The target is the addiction module toxin RelE from the DPANN group: MKFNVIWSPKSDKQMMRLDKTIRKRIYEKVESIRNNPYNFTKRLFGMELYSLRAGDYRVIMNIRRNVMTIFIVKVGHRKEVYERLEK

The starting binder is a nanobody, numbered sequentially along its chain: AVQLQASGGGFVQPGGSLRLSCAASGFTADTVVLGWFRQAPGKEREFVSAIRWSSGRTYYADSVKGRFTISRDNSKNTVYLQMNSLRAEDTATYYCAAIVFDSGDSDRLPIYWGQGTQVTVSS

Predicted structure:
């Protein structure tokens, strides 16, 4: 049973600004975890967001089990991606 | 405010076709994904298909790939779901939905739901 993945407009723009090789690796990493996203991500403290590690990059997602869908919110370098996250 | 009006449901035999329509307003094109979810009695609501309004990028659940096609008409602010090769298991109430991605990177992800339209596939 696989989660569907929907990318936010912001995350799409962030992906397009990445180097082609890095973008491909991130797409492949997201695809690889669709069957068991909770086991391959970490919940952000005090939030309903999850972080997936892809090398030096992080993929921030909202996981909605009741509709079997992952919503990609933000993508970025580990040093910057957690800035300005709001509840 | 986001407003969603779904229509086009009905009764059809297995192998038949239907087209659902969702008239949508009150959203900013850059921030919205419009889509379809369905719910059969006694089951959870499940994703069917979605389209990003700004780019036209489409998404499909595995169970409907190759049979359903989502499209949009920008001039009418309308999303369509063409459903072909219908099966009994496609019987459900279909809901149009708008998924709005906030500018603040919020862990809130509001999903606005339209009224359902019934699809019944039975011989």
């Amino acid at each position: 049973m696989k989660f569907n993945v929907i990318w936010s407009p912001k995350s799409d723009k962030q992906m397009m600004r990445l180097d082609k090789t890095i973008r491909k690796r991130i797409y492949e990493k997201v695809e690889s975890i669709r069957n068991n996203p909770y086991n391959f991500t970490k919940r952000l403290f005090g939030m309903e967001l999850y972080s997936l590690r892809a090398g030096d990059y992080r993929v921030i997602m909202n996981i909605r089990r009741n509709v079997m869908t992952i919503f990609i919110v933000k993508v970025g370098h580990r040093k910057e991606v957690y800035e300005r996250l709001e509840k | 405010a986001v407003q969603l009006q779904a229509s086009g449901g009905g009764f059809v035999q297995p192998g038949g076709s239907l087209r659902l329509s969702c008239a949508a307003s009150g959203f900013t094109a850059d921030t919205v994904v419009l889509g379809w979810f369905r719910q059969a009695p006694g089951k959870e609501r499940e994703f069917v298909s979605a389209i990003r309004w700004s780019s036209g990028r489409t998404y499909y659940a595995d169970s409907v790939k190759g049979r359903f096609t989502i499209s949009r008409d920008n001039s009418k602010n309308t999303v369509y779901l063409q459903m072909n090769s219908l099966r009994a298991e496609d019987t459900a109430t279909y809901y149009c939905a708008a998924i709005v991605f906030d500018s603040g990177d919020s862990d809130r992800l509001p999903i606005y739901w339209g009224q359902g339209t019934q699809v019944t596939v039975s011989s």

All structures and binding outcomes here are predictions from modeled target–binder complexes, not measurements.

## Variant 1: I99N, L109Y

In the starting design, our first reference, CDR3 residues I99 and L109 both rest on target F71, and L109 also meets target N62 and R64. With I99N and L109Y, predicted binding is weaker. No reliable pose emerges, but a polar amide and a bulky ring may both fit poorly around target F71.

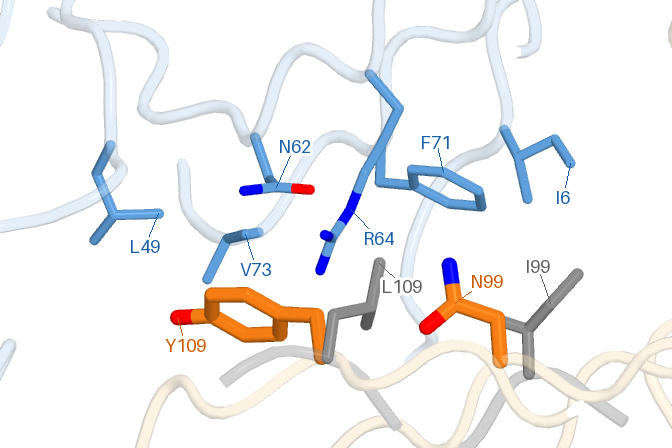
I99N and L109Y near target N62, R64 and F71, with old side chains gray, new ones orange and target residues blue. Each close-up shows one of several predicted models, with close polar atoms joined by dashes; some don't hold up in repeat predictions, and the text doesn't count them.

## Variant 2: Y59R, L109F

Y59R replaces a CDR2 tyrosine that covers target I6 and hydrogen-bonds to the target W7 backbone, while L109F changes the leucine on target F71. This variant ranks far worse. Its placement is uncertain, though putting a charge against hydrophobic target I6 or crowding position 109 could each be costly.

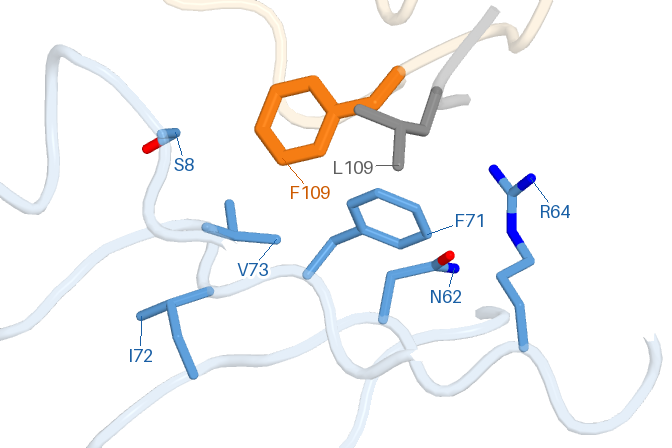
L109F near target N62, R64, F71 and V73.

## Variant 3: D105A, I111L

D105A removes a CDR3 aspartate that forms salt bridges with target K10 and K74, and I111L reshapes a contact with target F71. Predicted binding is essentially unchanged, so the reference stays. A105 still touches target K74 and makes a backbone hydrogen bond with target E86, while L111 only grazes the target. The salt bridges may contribute little.

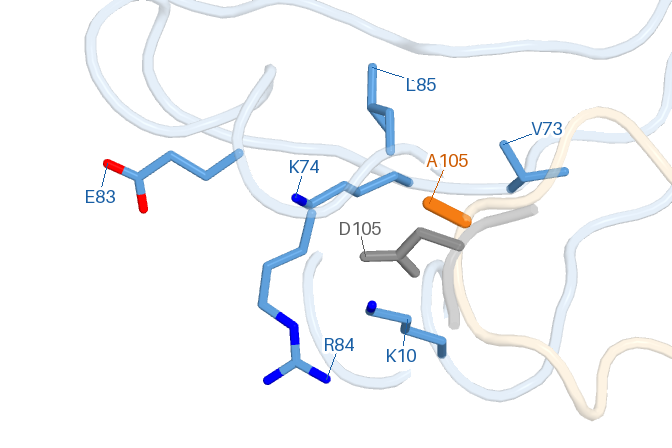
D105A near target K10, K74 and L85.

## Variant 4: R52V

R52V shortens a CDR2 arginine that lies against target P9 and pairs with target D12. Predicted binding is much stronger, and this becomes the reference. V52 keeps the proline contact without the salt bridge, and binder D107 and I111 gain contacts with target M47 and R64, respectively. A compact side chain probably fits beside the proline better than a long, charged one.

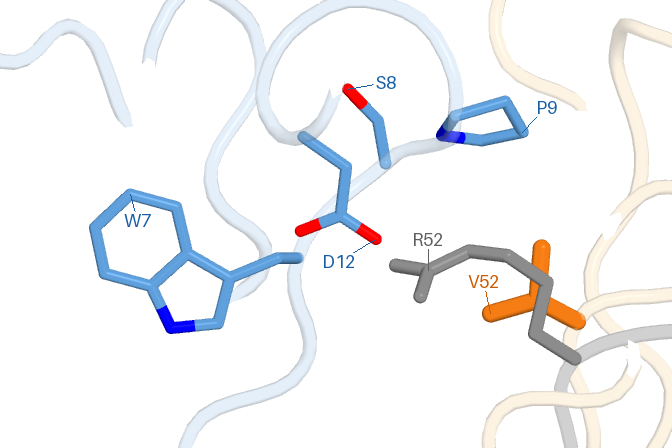
R52V near target P9 and D12.

## Variant 5: A50L, Y59L, F101L, G104D

Y59L and F101L replace rings that lie on target V5 to W7 and on target S8 and F71, respectively. A50L enlarges a residue that brushes target I6, and G104D adds charge near target R84 and E86. The variant ranks far worse and has no dependable pose. Lost aromatic packing is plausible, but the substitutions cannot be judged separately.

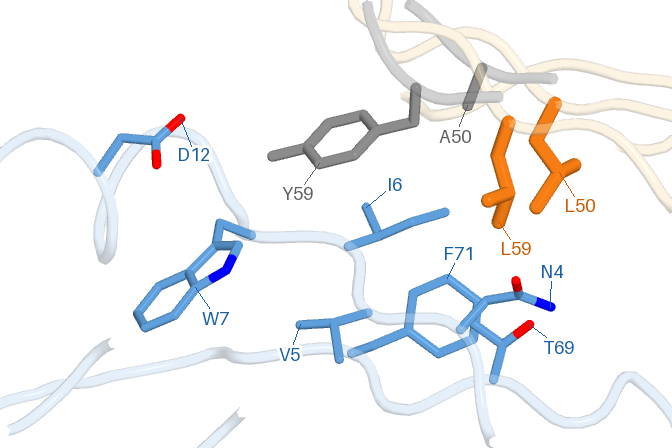
Y59L and A50L near target V5, I6 and W7.

## Variant 6: S106R, D107G

In CDR3, S106 skims target E86 and K87, while D107 contacts both of those and target M47 to L49. Together, S106R and D107G improve predicted binding and are carried forward. R106 reaches target G46 to E48 and forms a salt bridge with target E86, and the G107 backbone hydrogen-bonds to target N62. The gain could come from new contacts or from removing an aspartate near two target glutamates.

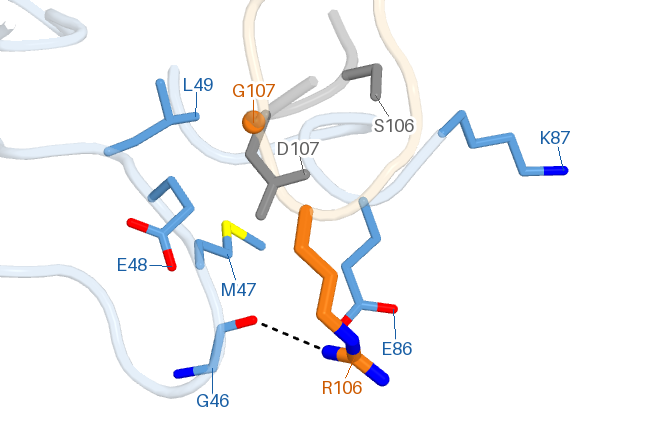
S106R and D107G near target M47, E48, L49 and E86.

## Variant 7: V52Q, S103D, R106S, R108E

V52Q changes the contact with target P9, R106S removes the partner of target E86, and R108E reverses a charge beside target E48. S103D alters a residue with no lasting contact. Predicted binding is reduced. Q52 adds hydrogen bonds to target W7 and D12, and D103 to target K10, but positions 106 and 108 largely disengage. The added negative charge or the longer side chain at 52 may outweigh the new bonds.

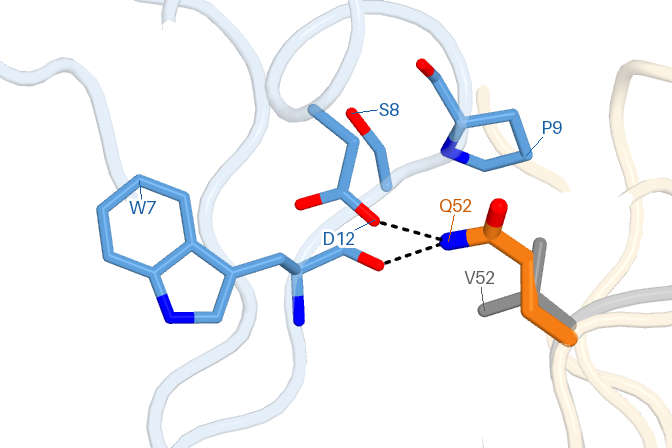
V52Q near target W7, P9 and D12.

## Variant 8: Y59F, L109Y

Y59F deletes the hydroxyl that bonds to the target W7 backbone, and L109Y replaces the leucine against target N62 and F71. The pair ranks worse. F59 keeps its ring contacts, whereas Y109 trades the leucine's packing partners for target V73, and the salt bridge from binder R106 disappears. Tyrosine may be too large for position 109.

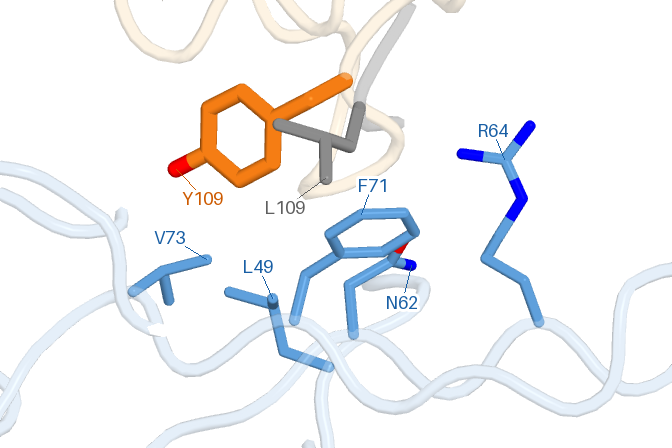
L109Y near target N62, F71 and V73.

## Variant 9: F101Y, L109G

F101Y adds a hydroxyl to the ring on target S8, F71 and V73, while L109G removes the side chain on target N62 and F71. Predicted binding is far weaker. Y101 retains its partners, but G109 holds only its backbone bond to target R64, and binder I111 leaves target F71. A gap in the hydrophobic cluster is the likely cause.

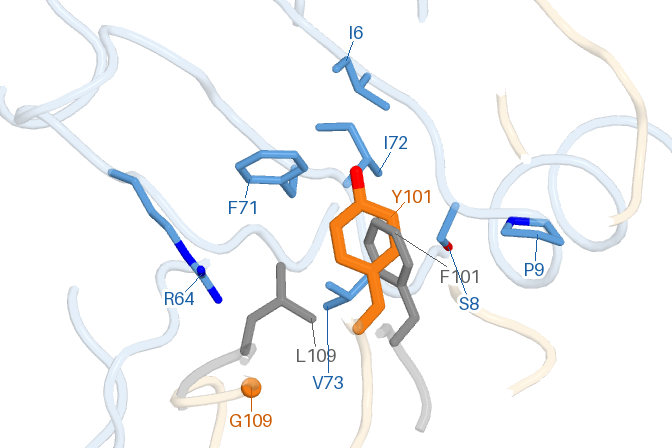
F101Y and L109G near target S8, R64, F71 and V73.

## Variant 10: Y59F, D105E, R108I, L109H

Y59F changes the ring on target I6 and W7, R108I the contact with target E48, and L109H the packing on target N62 and F71. D105E lengthens a residue that currently has no stable partner. The combination is predicted to destabilize the complex. E105 stays unengaged, I108 makes only glancing contact, and H109 keeps just its backbone bond, suggesting that a polar ring replaces leucine poorly.

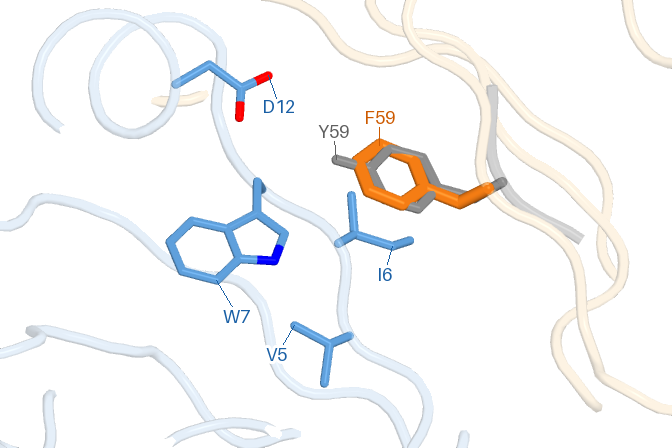
Y59F near target V5, I6 and W7.

## Variant 11: R57Q, D105G, G107R, L109D

R57Q removes a CDR2 salt bridge to target D12, and D105G trims the unengaged aspartate. G107R and L109D put charges at positions touching target N62 and, for 109, target F71. Predicted binding is greatly reduced. Q57 and R107 find no stable partners, and D109 keeps its backbone bond but loses its packing. A carboxylate beside target F71 is probably one of several penalties.

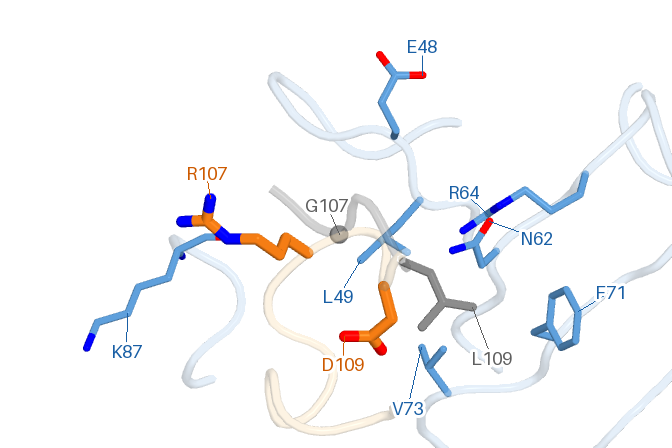
G107R and L109D near target L49, N62, R64 and F71.

## Variant 12: L109V

L109V alone shortens the side chain against target N62 and F71. It ranks about level with the reference and is not kept. V109 preserves both contacts and the backbone bond to target R64, so a smaller branched hydrocarbon appears sufficient.

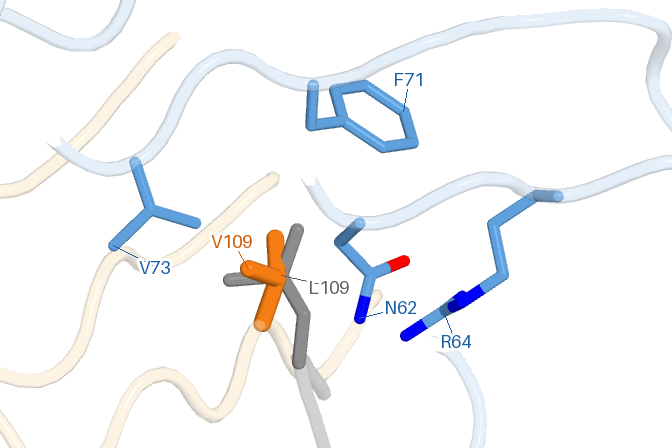
L109V near target N62, R64 and F71.

## Variant 13: T28D, R106S

T28D changes a CDR1 residue outside the interface, and R106S removes the arginine spanning target G46 to E48 and E86. Predicted binding hardly moves, and the reference stands. S106 makes a backbone bond with target E86, while binder D105 pairs with target K10 and R84. The arginine seems dispensable, hinting that D107G mattered more in variant 6.

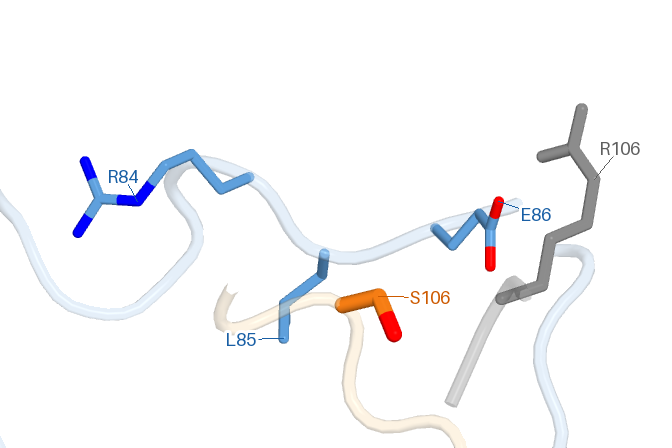
R106S near target R84, L85 and E86, with the old binder laid onto the new pose.

## Variant 14: V52T, R106S, L109V, P110G

V52T adds a hydroxyl beside target P9, R106S gives up the salt bridge to target E86, L109V trims the residue on target F71, and P110G replaces a proline that grazes target R64. Predicted binding is stronger, and all four enter the reference. T52 and V109 preserve their predecessors' contacts, S106 bonds to the target E86 backbone, and G110 has no steady partner. Glycine may let the loop settle, but the contacts do not clearly explain the gain.

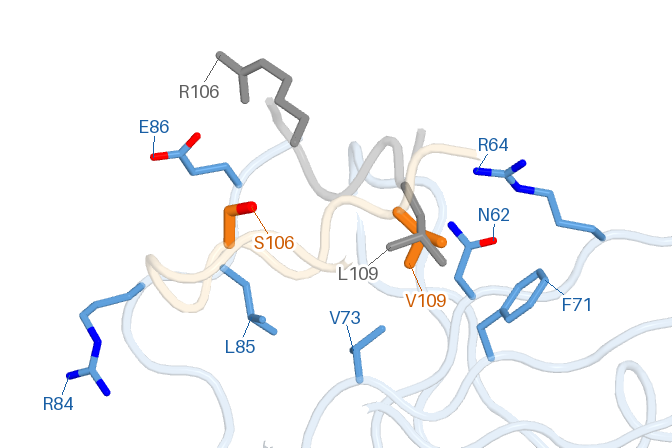
R106S and L109V near target N62, F71 and E86, with the old binder laid onto the new pose.

## Variant 15: Y59F, S106H

Y59F and S106H alter residues that hydrogen-bond to the target backbone at W7 and E86, respectively. The ranking is about the same, so neither is kept. F59 lies on target I6 and W7, and H106 bonds to the target R84 backbone instead. At position 59, the ring seems to matter more than the hydroxyl.

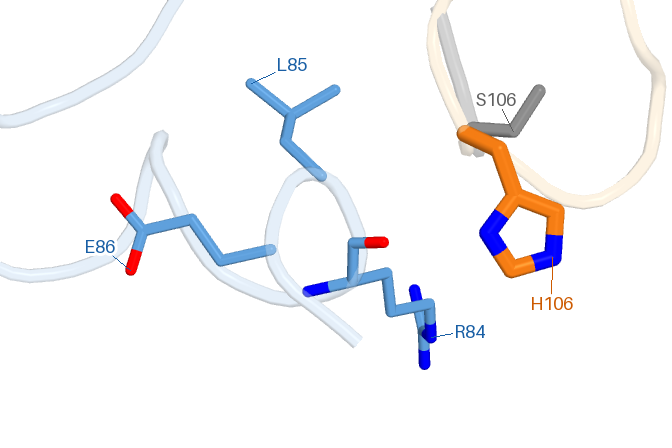
S106H near target R84, L85 and E86.

## Variant 16: Y59W, S106Y

Y59W enlarges the ring along target V5 to W7, and S106Y enlarges the serine on target E86. Predicted binding weakens. W59 contacts target I6 and W7 without the hydrogen bond, and Y106 engages target R84 and E86. Binder R57 and F101 lose contact with target W7 and V73, respectively, so the extra bulk may shift the interface.

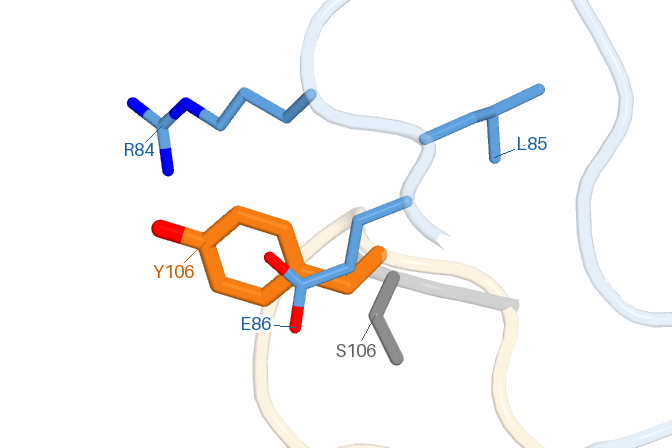
S106Y near target R84, L85 and E86.

## Variant 17: V32I, G104Q, G107Y, V109I

V32I, G104Q and G107Y enlarge residues that lightly touch the target around P9, R84 and L49, respectively, while V109I extends the side chain on target N62 and F71. The variant ranks worse. Y107 settles on target L49 and L85, and I109 adds packing against target R64, but binder D105 loses target K74. Replacing two glycines may restrict CDR3 despite the added contacts.

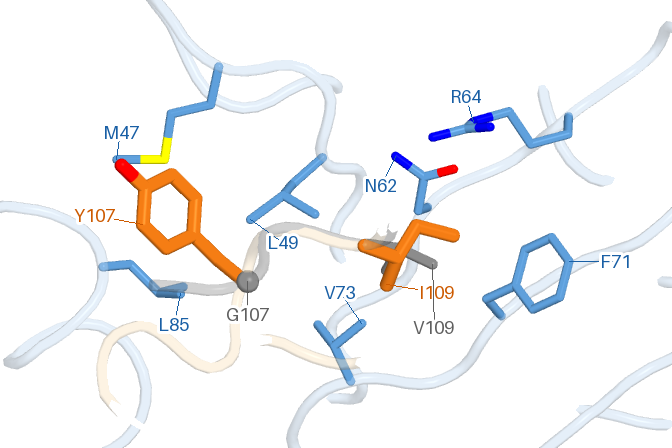
G107Y and V109I near target L49, R64, F71 and L85.

## What this target wants

Variant 14 is the best overall, with far stronger predicted binding than the start. It carries R52T, D107G, L109V and P110G: AVQLQASGGGFVQPGGSLRLSCAASGFTADTVVLGWFRQAPGKEREFVSAITWSSGRTYYADSVKGRFTISRDNSKNTVYLQMNSLRAEDTATYYCAAIVFDSGDSGRVGIYWGQGTQVTVSS

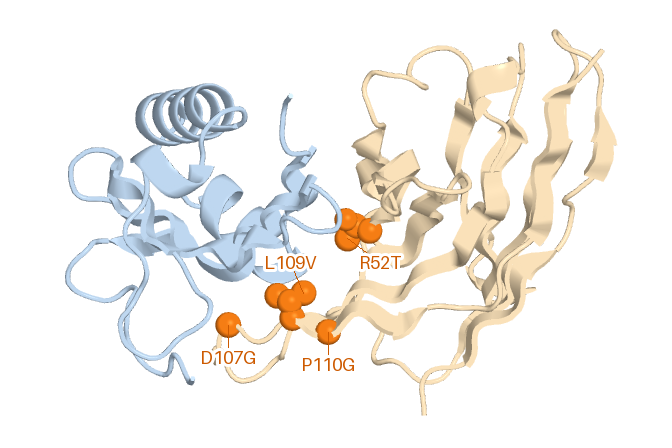
The final complex, with the target pale blue, the binder pale orange and side chains that differ from the start as orange spheres.

The predictions favor hydrophobic coverage of the target's strands. Binder V33, F47 and Y59 surround target I6, binder I99, F101, V109 and I111 gather on target F71, and framework F37 and W113 cover target V67.

On the binder, the clearest preference is for a compact residue at 52, valine or threonine, against target P9. Position 109 suits leucine or valine. Combined substitutions also suggest tyrosine or phenylalanine at 59 and glycine at 107 and perhaps 110. Position 106 accepts serine, arginine or histidine, and the salt bridges from 105 and 106 appear optional.

The predictions disfavor arginine at 52, even with its salt bridge. Less certainly, since these changes come in combinations, they disfavor rings, aspartate or glycine at 109, losing or enlarging the ring at 59, and bulky residues at 107.